# Fitting a minibinder to a Caulobacterales recombinase protein

The target is a resolvase/invertase-type recombinase catalytic domain-containing protein from Caulobacterales.

Target sequence: MRMIGYFRVPPVRGATFDGPLADKLTAAGCQALHHDACYALAVHKPGLEAAIASAKPGDLLVVPSLHAFAAHLVDLLQILGKIQSAGLYLMTLSEGIDTRMPGAFFTVCAQLAQFNDQTRMVRTAEEKIVRLGRPRPAPTDAGTDEPASETDAEPPPEA

Starting minibinder, 66 residues: QSATEIFNDTLVKMEKRIASLTLKDLVNFWQEFVEEEGEDVEDIDDDDELLKAFAEFMLEKDEEQQ

This is the structural model for those sequences.
Amino acid sequence: MRMIGYFRVPPVRGATFDGPLADKLTAAGCQALHHDACYALAVHKPGLEAAIASAKPGDLLVVPSLHAFAAHLVDLLQILGKIQSAGLYLMTLSEGIDTRMPGAFFTVCAQLAQFNDQTRMVRTAEEKIVRLGRPRPAPTDAGTDEPASETDAEPPPEA
Amino acid sequence: QSATEIFNDTLVKMEKRIASLTLKDLVNFWQEFVEEEGEDVEDIDDDDELLKAFAEFMLEKDEEQQ
């Protein structure tokens, strides 16, 4: 059984990979690491494809979280299908999934519900960013229609 | 009722069978769901609606086996 690691980072120009994801996967025992520098919504994840293609039935695919795979539930479920069709087991470090263990059906299903809630919350936060120009904790309806966010913001001192 | 609450309620209703089910069973449920819904799965852009529809499908399949 080989342990094959996969992680995804946002595509960031000039960013140095601070390898905590790679370190976590290596510490978990991964013998090979694959990665993508892309958004979760990216249609093509060649690093993920390579990770699955490099594996043999009975190998363990290890990821930091389900969010490495996708940002939408249908895409996540399709990727889980590819992992199963390749005969691979899956371990996720943050969710504690390990499909080698009894009860994996329930564990994965519980995490699908959490994943769906997190995706919904991300979309809600993005709508607030577009509307206000930056995130704010718990804004009220009474203050949302005007540039009050700039006056509430910590603008640099002008003098 | 949120989609997450409906999904978790479905798991509770399947409780007698959940302990014996595996990732393979989840993937089989999903593949059967996609085959029966066909193009309708691609039309579901809302993850909440998708989760609800999948939960209802799994419960229906579980009830057929009782």

The site is mostly helical. Target residues L73, V74 and L77 form one hydrophobic patch, and F105, F106, V108 and C109 form another, with polar H72, Q84, N116, D117, R120 and R123 alongside. The binder meets this surface with three helices and a loop. Residues numbered above 66 always belong to the target, and all others mentioned here belong to the binder.

Both the structures and the changes in binding are computed, with nothing measured in the lab. Each trial applies script-chosen edits to the running best.

## Helix 3 and the supporting contacts

Trial 1 makes D47→Q in helix 3, where the aspartate hydrogen bonds to target H72 and the L73 backbone. The variant is predicted to bind better than the starting design, and becomes the running best. Q47 keeps the backbone bond and rests against H72, L73 and R123, while binder M14 and E15 take over from I18 at target F106. A longer, neutral side chain may fit this partly hydrophobic spot more comfortably.

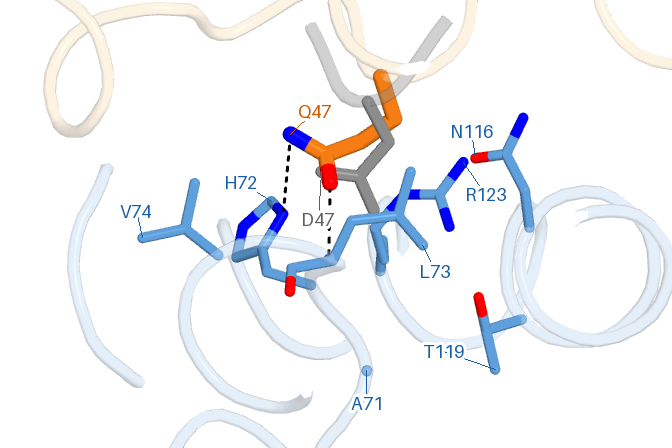
D47→Q beside target H72, L73 and R123, with the old side chain gray, the new one orange and target residues blue. Each close-up shows one of several predicted models, with close polar atoms joined by dashes; the text counts only contacts that most of the models share.

Trial 2 tries V41→Y + E42→Y + L51→E. The two loop residues only graze target V74, while L51 sits against L73 and A113. Predicted affinity falls sharply, and no reliable bound structure emerges. Putting a charge against a nonpolar surface is a likely cost, though the tyrosines could contribute.

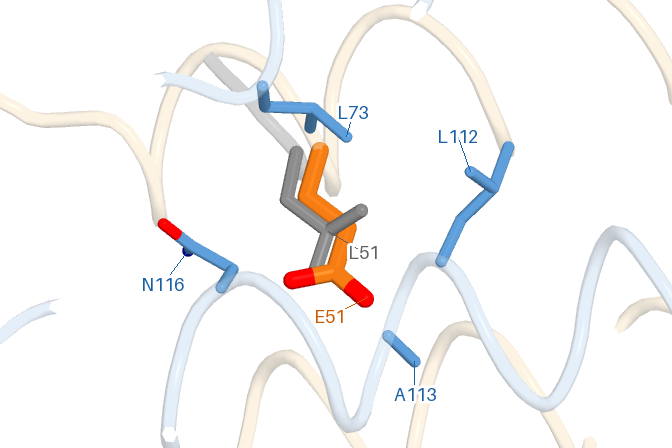
L51→E with target L73, L112, A113 and N116.

Trial 3 combines F7→V + A19→L + L26→I + D48→A. F7 touches target C109 and L112, A19 skims G103 and F106, and L26 meets F105, V108 and C109. D48 hydrogen bonds to N116 and forms a salt bridge with R120. The set is expected to weaken the complex greatly. The binder's placement becomes uncertain, perhaps because hydrophobic contacts are reshaped just as a charge pair is removed.

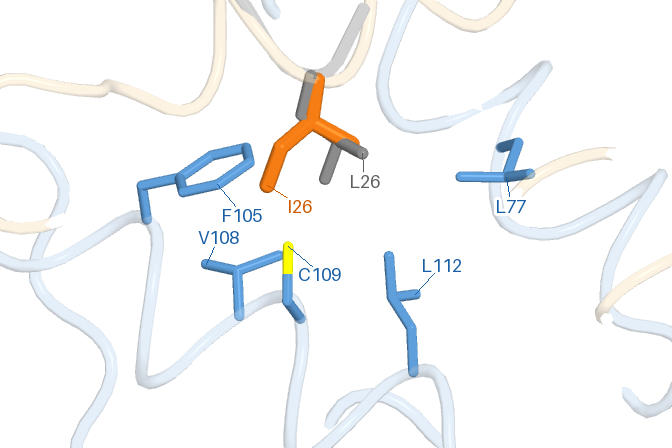
L26→I among target L77, F105, V108, C109 and L112.

Trial 4 makes E15→D + L21→H + D48→K + L51→V. E15 and L21 lie against target F106, and L21 also touches F105 and bonds backbone to backbone with A104 and F105. D48 pairs with R120, and L51 meets L73 and A113. With these edits, the modelled binder holds the target far less firmly, with no dependable arrangement to inspect. Repulsion between K48 and R120 is one plausible cause, and a polar histidine beside the phenylalanines is another.

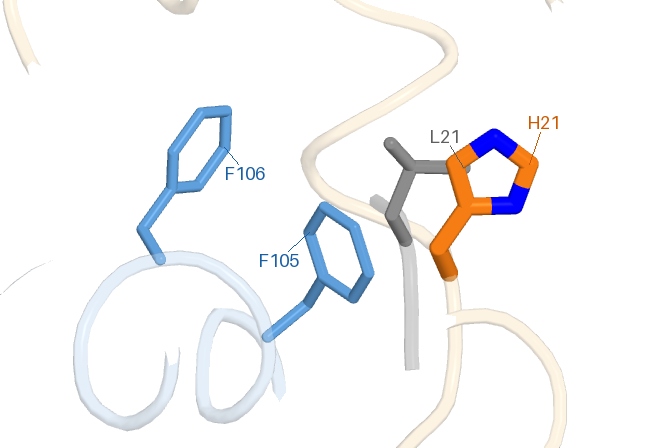
L21→H next to target F105 and F106.

## Helices 2 and 3 on the hydrophobic patches

Trial 5 pairs L23→F + W30→Y in helix 2. L23 contacts target T99 and V108, and W30 covers V74 and L77. Predicted binding rises, and both edits carry forward. F23 keeps the leucine's partners and adds L80 and Q84. Y30 retains only L77, while binder L50 settles against L73 and V74, and Q47 gains a hydrogen bond to the V74 backbone. The phenylalanine may fill spare room while the tyrosine lets helix 3 approach, but their effects cannot be separated.

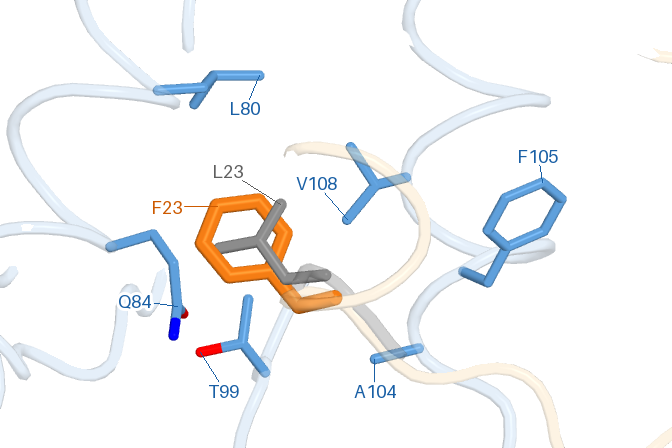
L23→F with target L80, Q84, T99 and V108.

Trial 6 is L50→F, at the helix 3 leucine touching target L73 and V74. Against the target, this variant is predicted to perform worse than the running best. The ring additionally reaches L77, but Q47 loses its bond to the V74 backbone and M14 leaves F106. In this design, the added bulk seems to disturb more than it contributes.

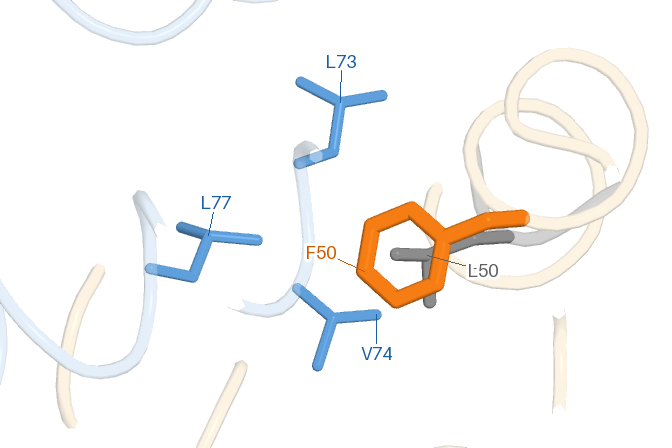
L50→F beside target L73, V74 and L77.

## Around target F105 and F106

Trial 7 makes T22→P + F29→Y. Loop residue T22 brushes target F105, and F29 leans on it from helix 2. Computed affinity drops steeply, leaving no trustworthy picture of the complex. Proline might distort the loop, or the new hydroxyl might be poorly accommodated near F105.

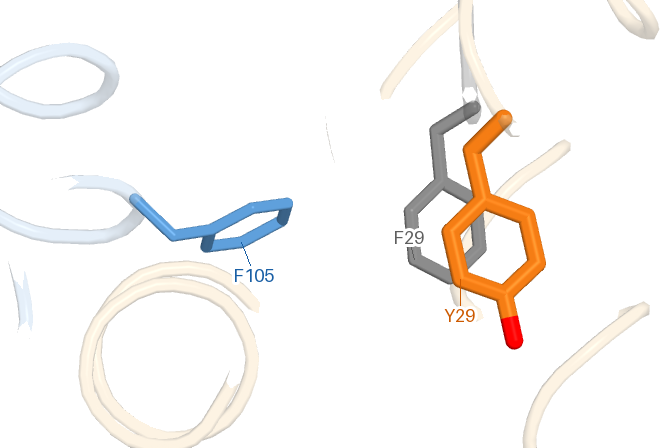
F29→Y near target F105, with the variant overlaid on the earlier design's pose.

Trial 8 tries E15→K + S20→G + V41→P. E15 rests on target F106, S20 has no consistent partner, and V41 grazes V74. These edits are expected to strengthen the complex, and all three are kept. K15 still meets F106, G20 lightly touches G103, and P41 stays at the fringe of V74. Such similar contacts do not explain the gain, though glycine and proline might favor suitable loop shapes.

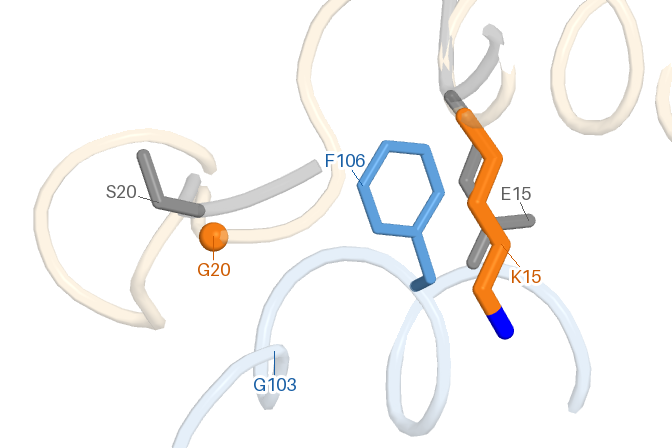
E15→K + S20→G with target G103 and F106.

Trial 9 moves a hydroxyl between rings with F29→Y + Y30→F. F29 contacts target F105, and Y30 contacts L77. After the swap, the binder is predicted to hold the target less firmly. Each ring keeps its partner, but L21 loses its backbone bond to F105. Hydroxyl placement appears to matter, although either edit could be responsible.

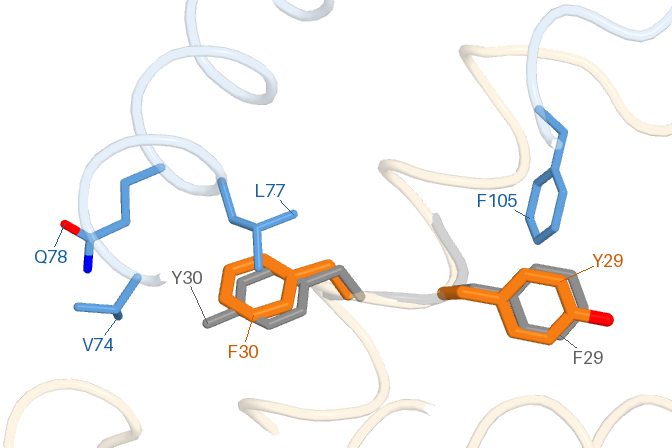
F29→Y + Y30→F alongside target V74, L77, Q78 and F105.

## Helix 1 and the polar edge

Trial 10 makes F7→Y + P41→M. F7 lies on target C109, and P41 only skims V74. Modelled binding drops heavily, and the binder can no longer be placed with confidence. A hydroxyl may be unwelcome in the nonpolar surroundings of position 7, and losing proline could loosen the loop.

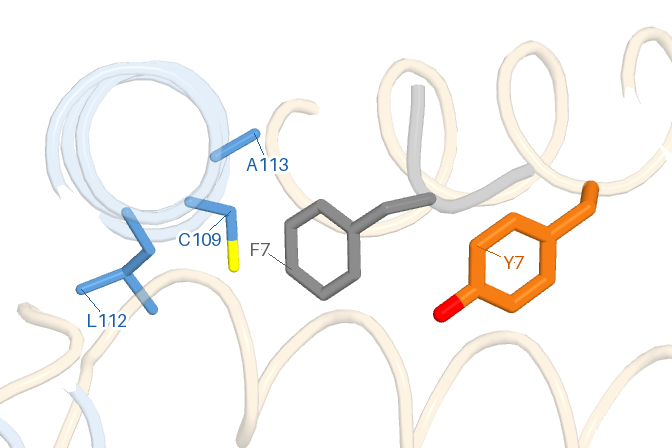
F7→Y with target C109, L112 and A113, the variant overlaid on the earlier design's pose.

Trial 11 combines T4→I + V27→L + Y30→T + L50→S. T4 touches target A113 and hydrogen bonds to D117, and V27 fits against G81 and Q84. Y30 covers L77, and L50 covers L73 and V74. The variant performs far worse than the running best in the prediction, and its contacts cannot be read reliably. Isoleucine lacks threonine's hydroxyl, and the small polar residues at 30 and 50 probably leave the hydrophobic patch poorly covered.

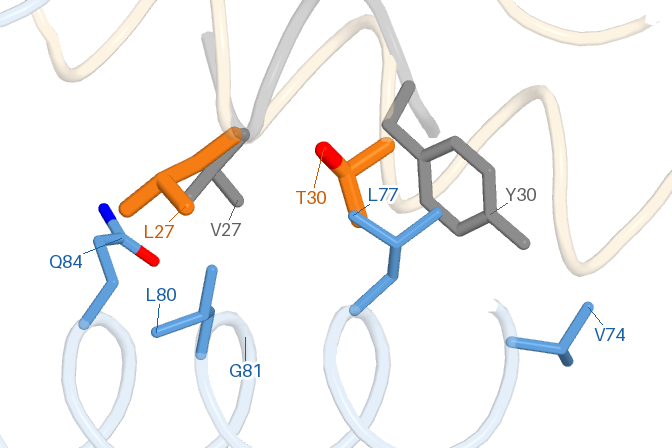
V27→L + Y30→T near target V74, L77, G81 and Q84.

Trial 12 restores two starting residues with P41→V + Q47→D. P41 grazes target V74, while Q47 lies against H72 and R123 and bonds to the backbone of L73 and V74. Predicted affinity falls. D47 gains a hydrogen bond to H72 and a salt bridge with R123 but lacks the V74 bond, and V41 makes no lasting contact. Together with trial 1, this suggests that glutamine suits the position better, even when aspartate finds an opposite charge.

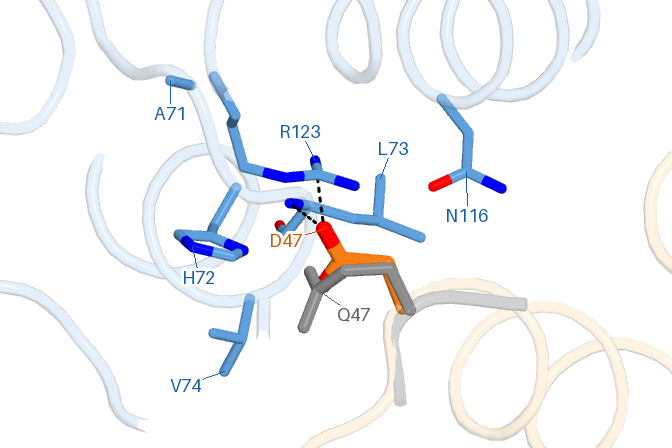
Q47→D among target H72, L73, V74 and R123.

## Packing across the three helices

Trial 13 makes L11→V + M14→I + A19→T + A55→G. In helix 1, L11 meets target F106 and C109, and M14 meets F105 and F106. A19 brushes G103 and F106, and A55 has no regular partner. The combination is expected to strengthen the complex, and becomes the running best. V11 and T19 keep their positions' contacts, I14 retains only F106, and L21 loses its backbone bond to F105. Shorter, branched side chains may sit more neatly around F106, but the contacts offer no clear explanation.

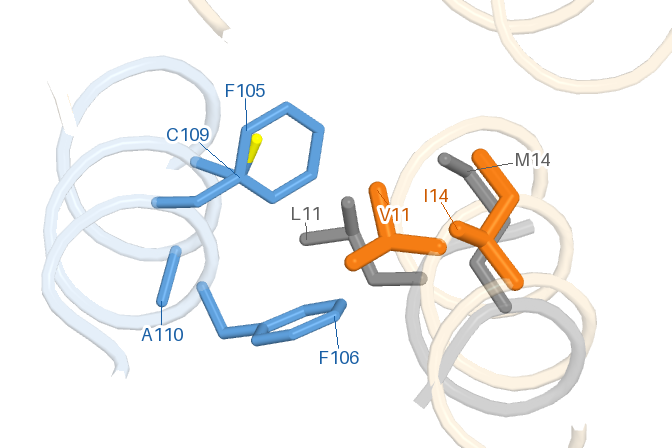
L11→V + M14→I with target F105, F106, C109 and A110.

Trial 14 tries T4→S + V12→A + L50→F. T4 engages target A113 and D117, V12 has no consistent contact, and L50 touches L73 and V74. With these edits, the modelled binder holds the target about as firmly, and the running best stays. S4 keeps threonine's contacts and adds a bond to the A113 backbone. F50 again reaches L77 as Q47 loses its V74 bond, and L26 leaves C109. The serine or the changed background may offset the cost seen in trial 6.

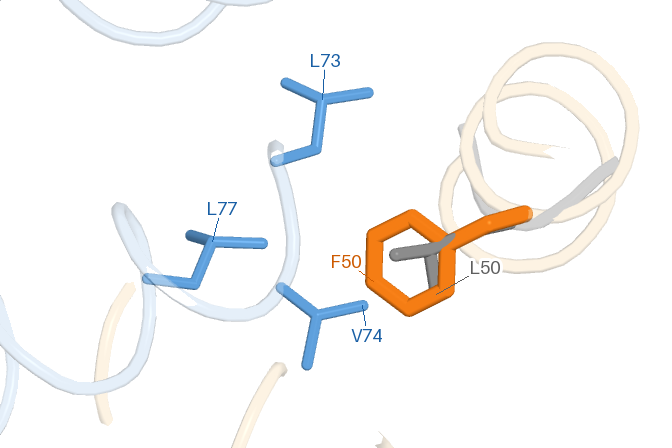
L50→F shown with target L73, V74 and L77.

Trial 15 pairs L26→Y + Q47→Y. L26 nestles against target F105, V108 and C109, while Q47 touches H72, L73 and R123 and bonds to the L73 and V74 backbone. Predicted binding drops sharply. Y26 reaches L77, L80 and L112 but leaves C109. Y47 lies against H72, L73 and V74 without the backbone bonds, and L50 loses L73. The extra ring contacts apparently cannot make up for the displaced interactions.

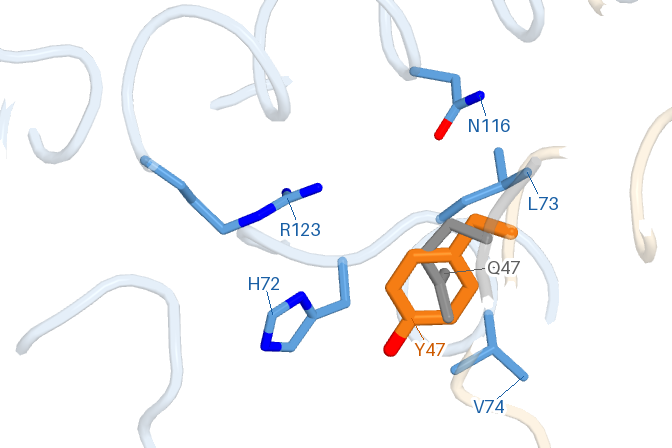
Q47→Y beside target H72, L73, V74 and R123.

Trial 16 makes T4→S + I6→E in helix 1. T4 contacts target A113 and D117, while I6 has no stable partner on the target. The variant is predicted to perform much worse than the running best, with no well-defined bound position. Because T4→S is tolerated in trial 14, albeit in different company, I6→E is the likelier cause. It may upset the binder's own packing.

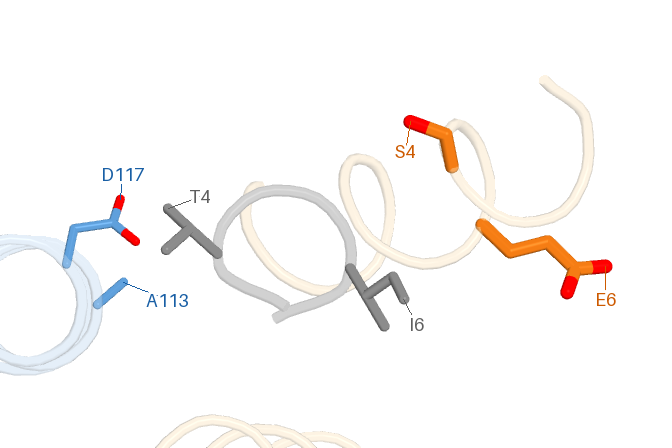
T4→S + I6→E with target A113 and D117, the variant overlaid on the earlier design's pose.

Trial 17 is L51→F, at the helix 3 leucine against target L73 and A113. Through this single edit, computed affinity falls a long way. F51 keeps those partners and adds L112, and P41 presses on V74, but L50 loses L73. The ring probably takes up enough room to shift helix 3 from its preferred seat.

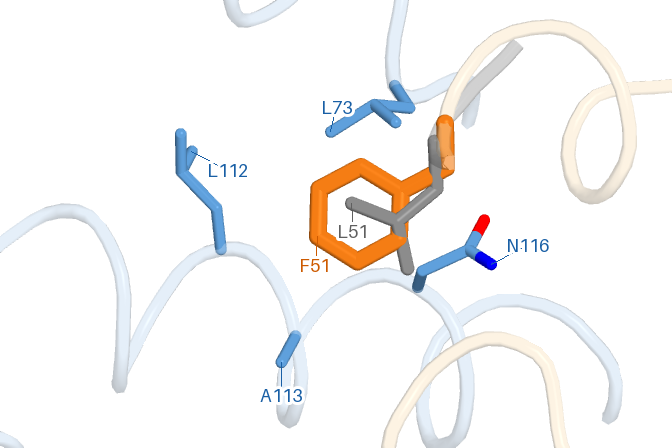
L51→F among target L73, L112, A113 and N116.

## The whole interface

The best design comes from trial 13. It carries L11→V + M14→I + E15→K + A19→T + S20→G + L23→F + W30→Y + V41→P + D47→Q + A55→G. It is predicted to bind far better than the start, with a confidently modelled interface.

Final sequence: QSATEIFNDTVVKIKKRITGLTFKDLVNFYQEFVEEEGEDPEDIDDQDELLKAFGEFMLEKDEEQQ

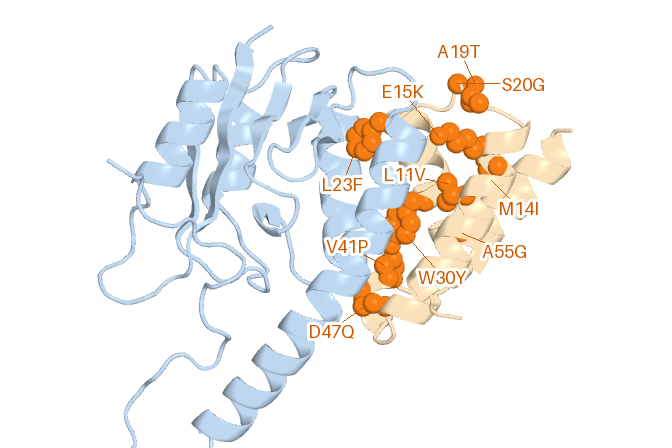
The final complex, with the target pale blue, the binder pale orange and side chains that differ from the start as orange spheres.

The predictions favor closely fitted hydrophobic coverage. Binder F7, V11, I14, L21, L26, F29 and M58 cover the target's F105, F106 and C109 patch. Phenylalanine at 23 spans L80 to V108, favored together with tyrosine at 30 over L77, while a compact valine at 27 faces G81. Leucines at 50 and 51 suit the L73 surface.

At the polar edge, the favored designs keep a small hydroxyl side chain at 4 for target D117, glutamine at 47 for the L73 and V74 backbone, and aspartate at 48 for N116 and R120. Glycine at 20 and proline at 41 are supported only as part of a group of edits.

The clearest thing to avoid is extra bulk at 51, and phenylalanine at 50 shows no predicted benefit either, although both rings reach more of the target. Combined edits also argue, less directly, against tyrosine at 7, 26, 29 or 47, acidic residues at 6 or 51, and removing the acid at 48.